# Interface edits in an antibody Fv against a DUF35 domain-containing protein

The target was a DUF35 domain-containing protein from Nocardioidaceae.

Target sequence: MVASDLVYDPNEVGSDLIVETWISQGPRCDDPTFDPQLLDVVSVVDADGESLAGRVVRRDGNRVWVQFDLVDTLSRPA

Starting Fv, with heavy (HC) and light (LC) chains each numbered sequentially: VH: QVQLKQSGPGLVAPSQSLSITCTVSGFPLEESGNSWVRQPPGKGLEWLGVILTIELTQYNSALKSRLTISKDNSKSQVFLKMNSLQSEDTARYYCASEDFLEQGMIYWGQGTSVTVSA VL: DVLMTQSPLSLPVSLGDQASISCRSSQSLSHRRRIRVREWYLQKPGQSPKLLIYKASKRSSGVPNRFSGSGSGTDFTLKISRVEAEDLGVYYCFQVSLFYRTFGGGTKLEIK

This is the structural model for those sequences.
């Protein structure tokens, strides 16, 4: 199974459906080609392996804020 | 200092539309989610909808056919439009904003009192 | 859609009492959607609502540490360790998921 782009904690998701993630803590930390930009679609995975798609809405170096897509079919992996 | 200032009509005829503008100052509107909440007289809070930072909207399912939320980042304004008002839509209507640091509806407008009368 | 049940509807207290307010959603969050955005708001008479707790347990800026939030599954609770006069008003819980957002019915905290 291809690893997700980033890891996240579901308990840290805000009411705007934004979660802060860190590239250095994720499965692509050693991938120099992984350079997510504003509005890129990324996949985020929790500790139980459940992944969701979201969009990058803010970036500050290693820190990436991801907002979850409200369209169920786009954000719900099988 | 963050402020949300609301404008719009206070009296609306039945079956007409409501438009309220929320003008935001003190933080960048494009970095926040912006919600609308109403409160009928003597009753509790009812969430109406939100426009997220990527301009996607989510609405209260019972009201979604009558609601439109939009924003203009260049004017720092968020808009609520609600169609086909009836007497049960009489309420105080609030706009509320979150910033990315402290999530939750931390900033609230003063509310717009809307009365729907025959 | 999800029904939020908030209890009690009215909570009479003496100043200095501990107070506890509960909310329960009618639908458990599925294991696959463990996003659990839980918030508490206080509305004092004649005022706009004020955020007290976000992300289930984090206090908003300026909220005293006598307020604490907790919860698991479908249930979450606000506790006030020692009620003060400024704490009186109506408390609302709020839950956000991917597909819905809803307030509880409110709890009026008042002097008995």

All structures and changes in binding were predicted by computation, and none was checked experimentally.

## Round 1: HC Thr53Val/Ile54Leu

In CDR-H2, HC Thr53 hydrogen-bonded to target Gln67, while HC Ile54 only grazed target Leu39, Arg55, Val57 and Gln67. With Thr53Val/Ile54Leu, predicted affinity rose, and the variant replaced the starting design as the reference, the best design so far.

HC Val53 gave up the hydrogen bond, but HC Leu54 formed one to target Gln67 through its backbone and settled against target Arg55 and Val57. Leucine branches farther from the backbone than isoleucine and may have fitted this strand surface better, although the two edits were not separated.

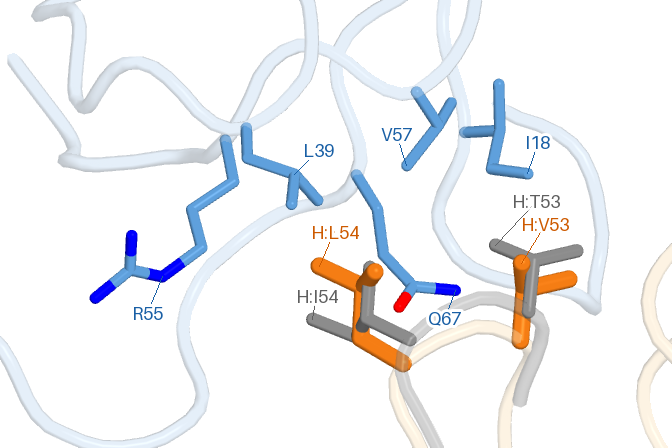
HC Thr53Val/Ile54Leu near target Ile18, Leu39, Arg55, Val57 and Gln67, with old side chains in gray, new ones in orange and target residues in blue. Dashes in these pictures mark polar contacts in a single prediction; the text counts only contacts that most of the models share.

## Round 2: LC Ser97Leu

LC Ser97Leu enlarged a CDR-L3 residue that lightly touched target Leu17. The modelled interaction got weaker, and the reference was kept.

The leucine found no stable partner. HC Phe100 gained contact with target Ile18, but HC Gln103 lost target Asp16 and LC Leu98 lost target Leu52, suggesting an indirect effect on how the loops sat.

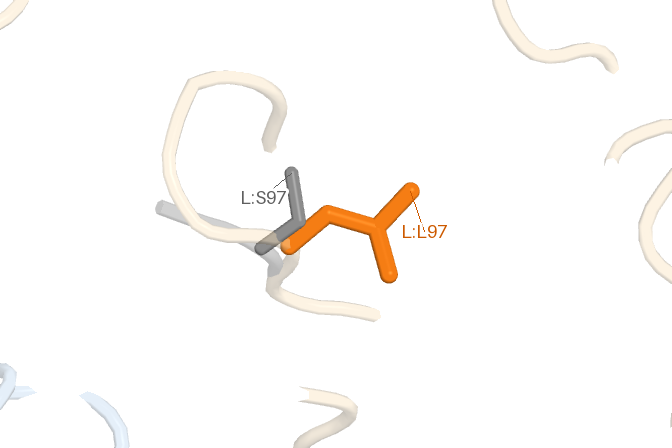
LC Ser97Leu, with no target residue close enough to be drawn.

## Round 3: HC Glu31Gln and LC Leu98Asp

HC Glu31 in CDR-H1 made marginal contact with target Arg58, and LC Leu98 in CDR-L3 rested against target Leu52 and Phe68. Predicted affinity fell when they became glutamine and aspartate, respectively, so neither edit was retained.

HC Gln31 stayed marginal, while LC Asp98 only brushed target Leu70 and Leu74. New contacts from LC Ile35 to target Leu70 and LC Phe99 to target Val71 did not compensate. A carboxylate probably suited the hydrophobic patch poorly, though removing the charge near target Arg58 could also have contributed.

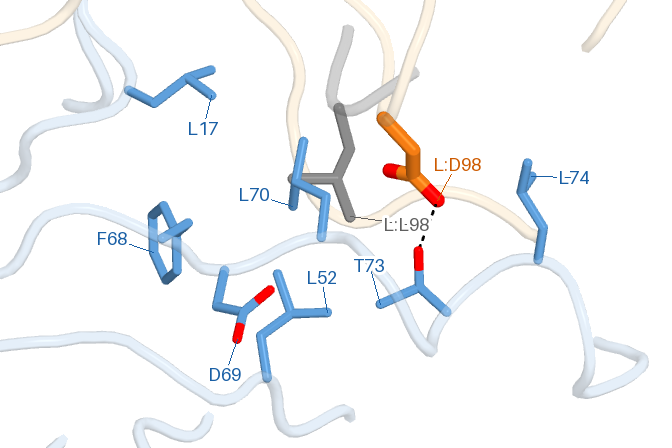
LC Leu98Asp among target residues including Leu52, Phe68, Leu70 and Leu74.

## Round 4: LC Leu98Thr/Phe99Leu

These edits replaced LC Leu98, which lay against target Leu52 and Phe68, and LC Phe99, which contacted target Leu70. Predicted affinity was essentially unchanged, and the reference stood.

LC Thr98 skimmed target Leu17, Asp69 and Leu70, and LC Leu99 scarcely reached Leu70. Close packing here seemed dispensable, which pointed to charge as a likelier cause of the round 3 result than the missing leucine.

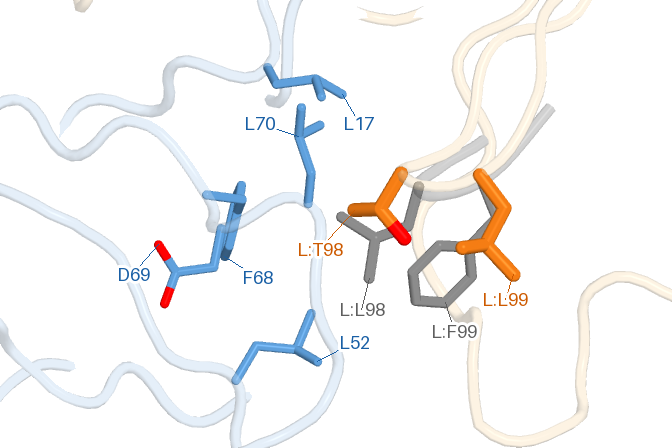
LC Leu98Thr/Phe99Leu with target Leu17, Leu52, Phe68, Asp69 and Leu70.

## Round 5: HC Leu54Val/Phe100Tyr

HC Leu54 contacted target Arg55 and Val57 and bonded to Gln67 through its backbone, while HC Phe100 in CDR-H3 leaned on target Arg58 and Trp65. Leu54Val/Phe100Tyr weakened the modelled interaction and was discarded.

HC Val54 had only glancing contacts and no hydrogen bond, and HC Tyr100 hardly touched target Arg58. Valine may have been too short, or the tyrosine hydroxyl hard to accommodate.

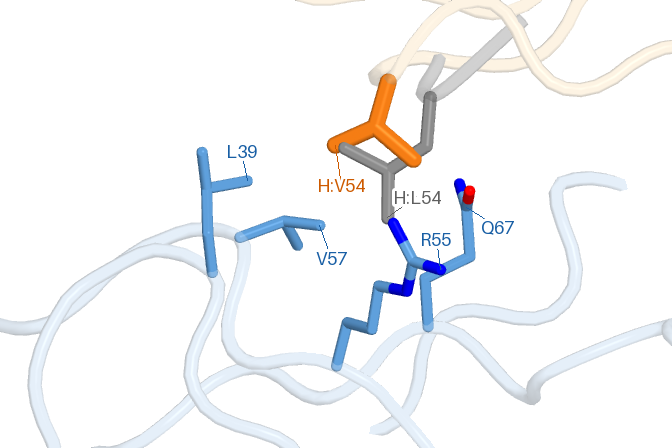
HC Leu54Val beside target Leu39, Arg55, Val57 and Gln67.

## Round 6: HC Gln58Met/Phe100Glu

HC Gln58Met/Phe100Glu altered a CDR-H2 contact with target Leu70 and the CDR-H3 contact with target Arg58 and Trp65. Predicted affinity fell sharply, leaving the reference in place.

The variant could not be positioned reliably on the target, so its contacts offered no explanation. One possibility was that another acid beside HC Glu98 made the loop too negative for the region around target Asp16, but the methionine could not be excluded.

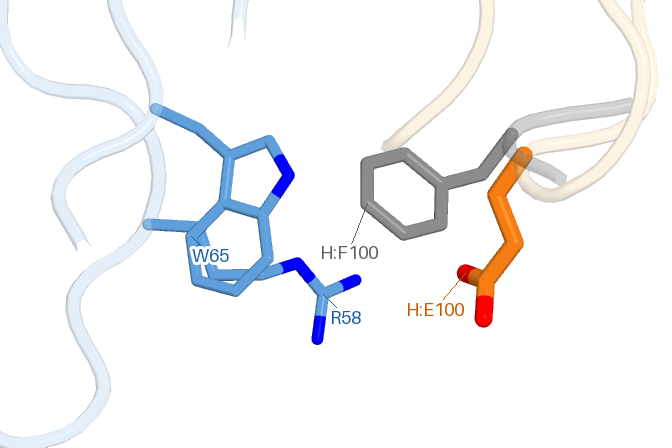
HC Phe100Glu with target Arg58 and Trp65, the variant laid onto the earlier design's pose.

## Round 7: HC Glu98His

HC Glu98 in CDR-H3 hydrogen-bonded to target Ser15 and the backbone of Asp16, with its carboxylate near that of Asp16. With histidine in its place, the modelled interaction got much stronger, and this variant became the reference.

HC His98 lay against target Asp16 and hydrogen-bonded to it. The backbone of HC Gly33 also bonded to that aspartate, and HC Phe100 reached target Ile18 and Val57, although LC Lys55 lost its salt bridge to target Glu12. The gain most likely came from relieving charge repulsion while keeping a polar side chain.

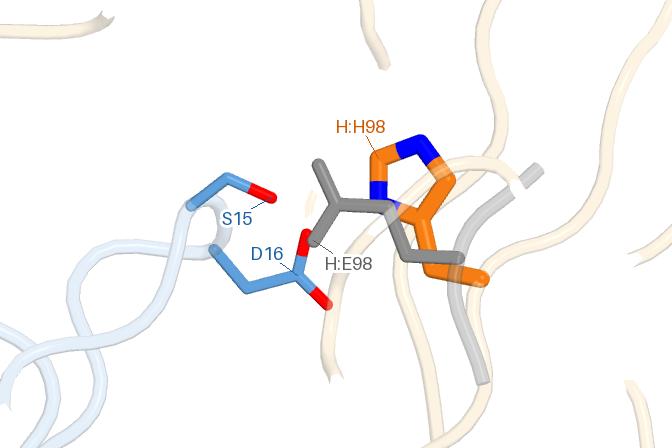
HC Glu98His next to target Ser15 and Asp16.

## Round 8: HC Leu52Tyr and LC Lys58Asp

HC Leu52 in CDR-H2 sat against target Asp16 and Gln67, and LC Lys58 in CDR-L2 formed a salt bridge with target Glu12. Changing them to tyrosine and aspartate produced a large fall in predicted affinity, and both edits were dropped.

HC Tyr52 kept the old contacts and added target Leu70, whereas LC Asp58 had no lasting partner. HC Gly33 and His98 lost their hydrogen bonds to target Asp16, although HC Gln103 gained one and LC Lys55 regained its salt bridge. The ring may have crowded the Asp16 site, and the new acid may have repelled target Glu12.

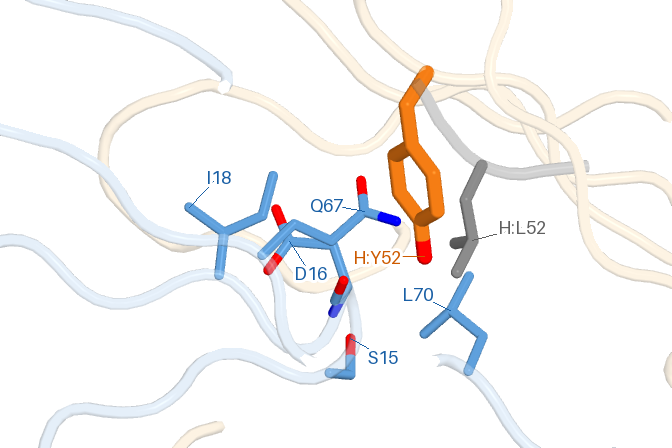
HC Leu52Tyr with target Ser15, Asp16, Ile18, Gln67 and Leu70.

## Round 9: HC Phe100Pro

HC Phe100Pro removed a ring that touched target Ile18, Val57, Arg58 and Trp65. The modelled interaction held about level, and the reference did not change.

Proline made no persistent contact, while HC Gln103 gained a hydrogen bond to the backbone of target Gly14. Either the ring contributed less than its contacts implied, or a stiffer loop and the new bond offset its loss.

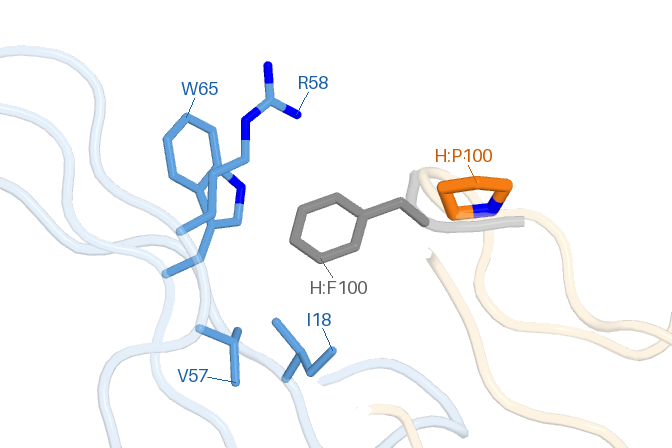
HC Phe100Pro with target Ile18, Val57, Arg58 and Trp65.

## Round 10: LC Ile35Val/Lys58Asn

LC Ile35 in CDR-L1 nestled against target Val13 and Phe68, and LC Lys58 paired with target Glu12. Ile35Val/Lys58Asn left predicted affinity about the same and was not adopted.

LC Val35 preserved the hydrophobic contacts. LC Asn58 lost the salt bridge, while another appeared between LC Arg33 and target Asp48. The lysine thus seemed replaceable by a neutral residue, at least in this combination.

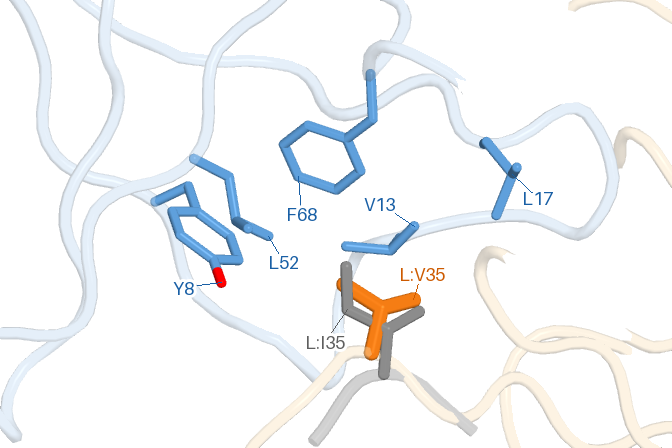
LC Ile35Val with target Tyr8, Val13, Leu17, Leu52 and Phe68.

## Round 11: LC Ser97Leu

LC Ser97, still just touching target Leu17, was again changed to leucine, now in a reference containing HC His98. Predicted affinity showed no clear change, and serine stayed.

The leucine again had no steady partner. LC Phe99 gained target Leu70, while HC Leu52 lost target Gln67 and LC Leu98 lost target Leu17. The penalty in round 2 apparently depended on the surrounding design.

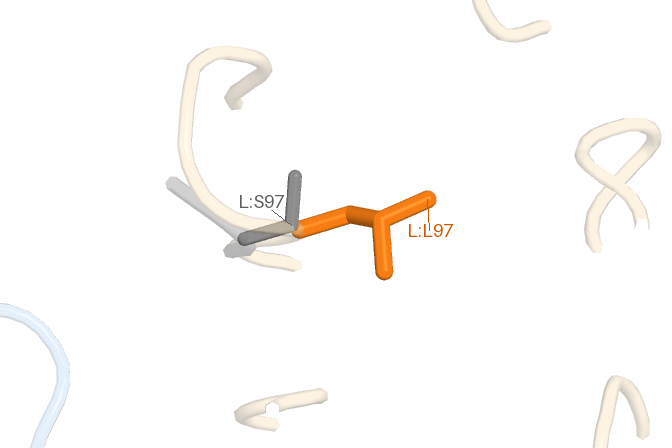
LC Ser97Leu, with no target residue within drawing range.

## Round 12: HC Ser32Thr

HC Ser32Thr added a methyl group to a CDR-H1 residue at the fringe of target Asp16. The modelled interaction was about as strong as before, so the reference remained.

Threonine was equally peripheral, which probably explained the result. Contacts from HC Leu52 to target Gln67 and LC Leu98 to target Leu52 disappeared without evident cost.

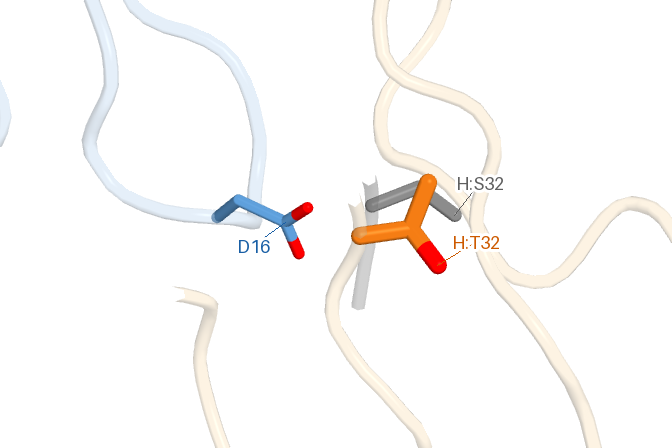
HC Ser32Thr beside target Asp16.

## Round 13: HC Gly33Ala/Leu56Gln

HC Gly33 in CDR-H1 bonded through its backbone to target Asp16, and HC Leu56 in CDR-H2 grazed target Gln67. Predicted affinity rose with Gly33Ala/Leu56Gln, which was carried forward in the new reference.

HC Ala33 rested against target Asp16 in place of the bond, and HC Gln56 hydrogen-bonded to target Gln67. HC Val53 added a backbone bond to the same glutamine and contact with target Ile18, and HC Leu54 also closed against Gln67. HC His98 lost its bond to target Asp16, and HC Phe100 lost target Ile18 and Val57. An amide partner for Gln67 and a snugger fit at Asp16 plausibly outweighed these losses, but neither edit was tested alone.

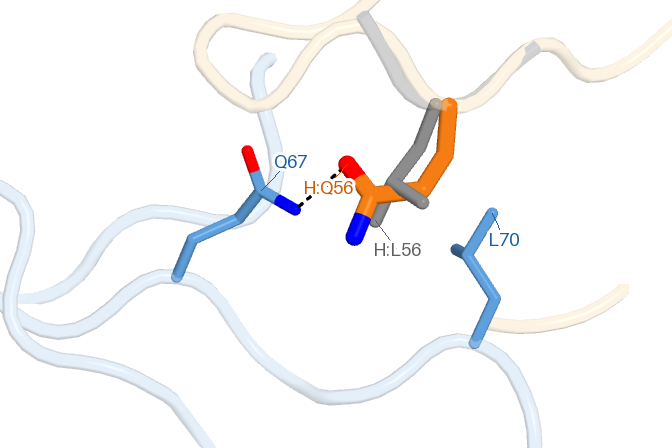
HC Leu56Gln with target Gln67 and Leu70.

## Round 14: HC Leu54Phe and LC Lys55Leu

HC Leu54 engaged target Arg55, Val57 and Gln67, while LC Lys55 in CDR-L2 held target Glu12 by a salt bridge and a hydrogen bond to its backbone. With phenylalanine and leucine in their places, the modelled interaction got much weaker, and the variant was set aside.

HC Phe54 added target Leu39 but lost the backbone bond to Gln67. LC Leu55 touched target Glu12 and Val13 without either polar link. HC Val53 also lost target Ile18, and LC Leu98 lost target Leu52 and Phe68. The added hydrophobic contact probably could not replace the polar bonds, though each edit's share was unresolved.

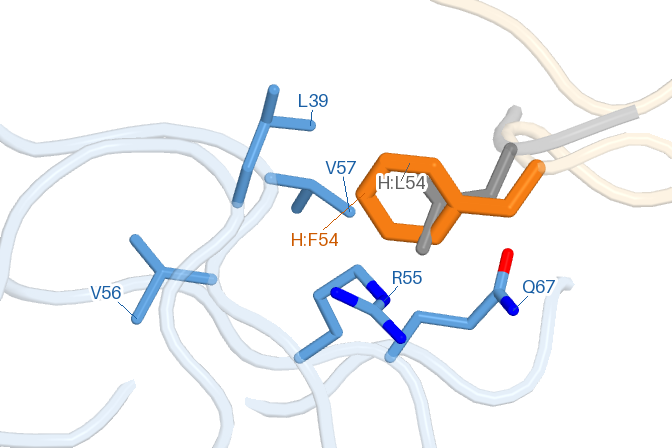
HC Leu54Phe with target Leu39, Arg55, Val56, Val57 and Gln67.

## Round 15: LC His31Pro/Ser97Thr

LC His31 in CDR-L1 had no regular target contact, and LC Ser97 brushed target Leu17. After His31Pro/Ser97Thr, predicted affinity stayed roughly level, and the reference was kept.

LC Pro31 just reached target Glu50, and LC Thr97 remained at the edge of target Leu17. Both seemed too loosely engaged to matter much.

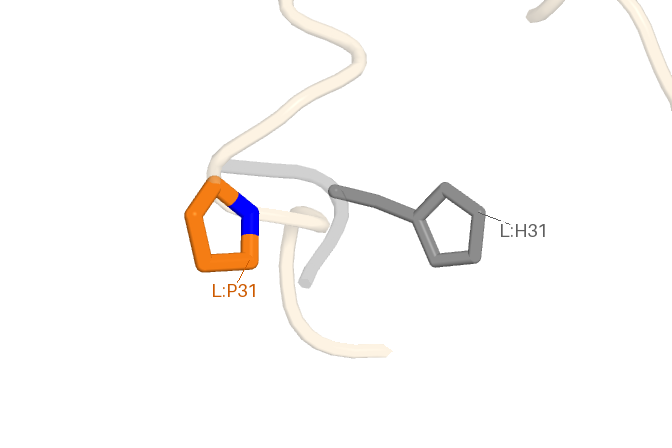
LC His31Pro, with the old binder laid onto the new pose and no target residue near enough to be drawn.

## Round 16: HC Phe100Ile

HC Phe100Ile put an aliphatic side chain where the ring met target Arg58 and Trp65. The modelled interaction changed little, and the edit was not retained.

Isoleucine kept contact with Arg58 but not Trp65. As in round 9, an aromatic residue appeared unnecessary.

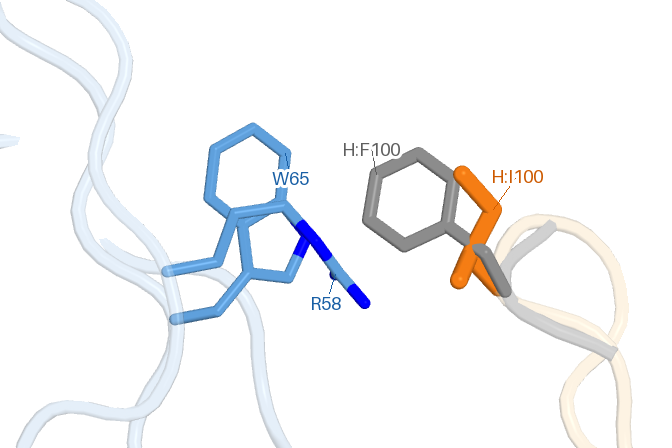
HC Phe100Ile with target Arg58 and Trp65.

## Round 17: HC Phe100Ile and LC His31Pro

This round combined HC Phe100Ile, at the contact with target Arg58 and Trp65, with LC His31Pro, at a position lacking a stable partner. Predicted affinity was similar to that of the reference, which stood.

HC Ile100 only skimmed target Arg58, as LC Pro31 did target Glu50, consistent with both positions tolerating these replacements.

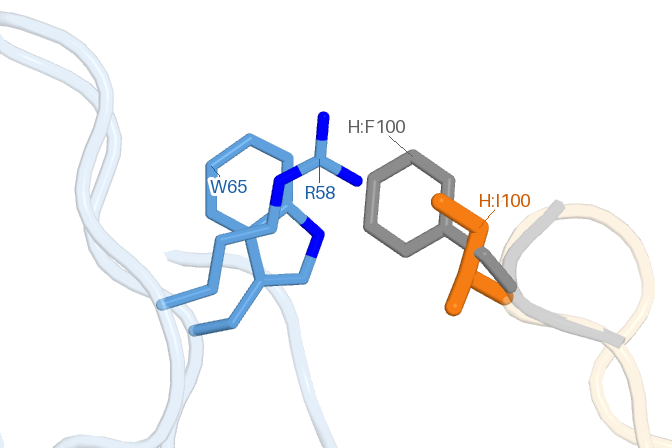
HC Phe100Ile alongside target Arg58 and Trp65.

## Final design and target preferences

The best design came from round 13 and carried HC Gly33Ala/Thr53Val/Ile54Leu/Leu56Gln/Glu98His with an unchanged LC. Its predicted affinity was far above that of the start, and its interface was modelled with confidence.

Final sequence: VH: QVQLKQSGPGLVAPSQSLSITCTVSGFPLEESANSWVRQPPGKGLEWLGVILVLEQTQYNSALKSRLTISKDNSKSQVFLKMNSLQSEDTARYYCASHDFLEQGMIYWGQGTSVTVSA VL: DVLMTQSPLSLPVSLGDQASISCRSSQSLSHRRRIRVREWYLQKPGQSPKLLIYKASKRSSGVPNRFSGSGSGTDFTLKISRVEAEDLGVYYCFQVSLFYRTFGGGTKLEIK

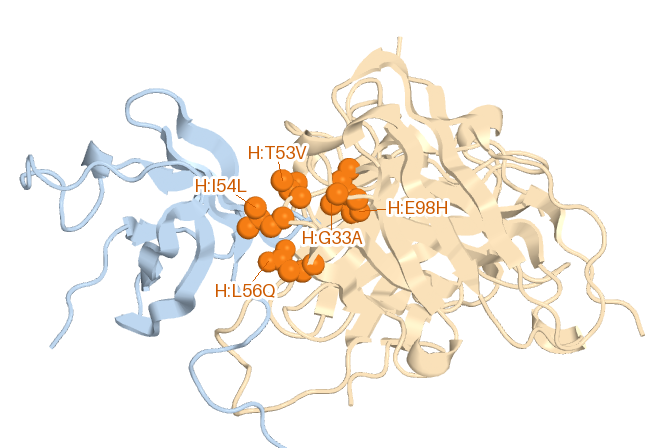
The whole final complex, with the target in pale blue, the binder in pale orange and side chains that differ from the start as orange spheres.

The predictions favored a binder that complemented the acidic target loop from Glu12 to Asp16. The clearest preference was for histidine over glutamate at HC 98. In the final model, HC Ala33, Leu52, His98 and Gln103 surrounded target Asp16, while HC His98, LC Glu39 and LC Arg101 hydrogen-bonded to target Ser15. Of the lysines facing target Glu12, LC Lys55 appeared more worth preserving than LC Lys58, although that evidence came from paired edits.

On the target strands bearing Ile18, Arg55, Val57 and Gln67, the favored combination was aliphatic HC Val53 and Leu54 with an amide at HC 56, all hydrogen-bonded to Gln67 through backbone or side chain. Aliphatic LC Ile35 and Leu98 covered the patch around target Phe68, where smaller neutral residues were tolerated. HC 100 accepted phenylalanine, isoleucine or proline.

The predictions argued against an acid at HC 98 and, less certainly because the edits were paired, against acids at HC 100, LC 58 and LC 98. With the same caveat, they disfavored aromatic rings at HC 52 and 54, valine at HC 54, tyrosine at HC 100 and leucine at LC 55.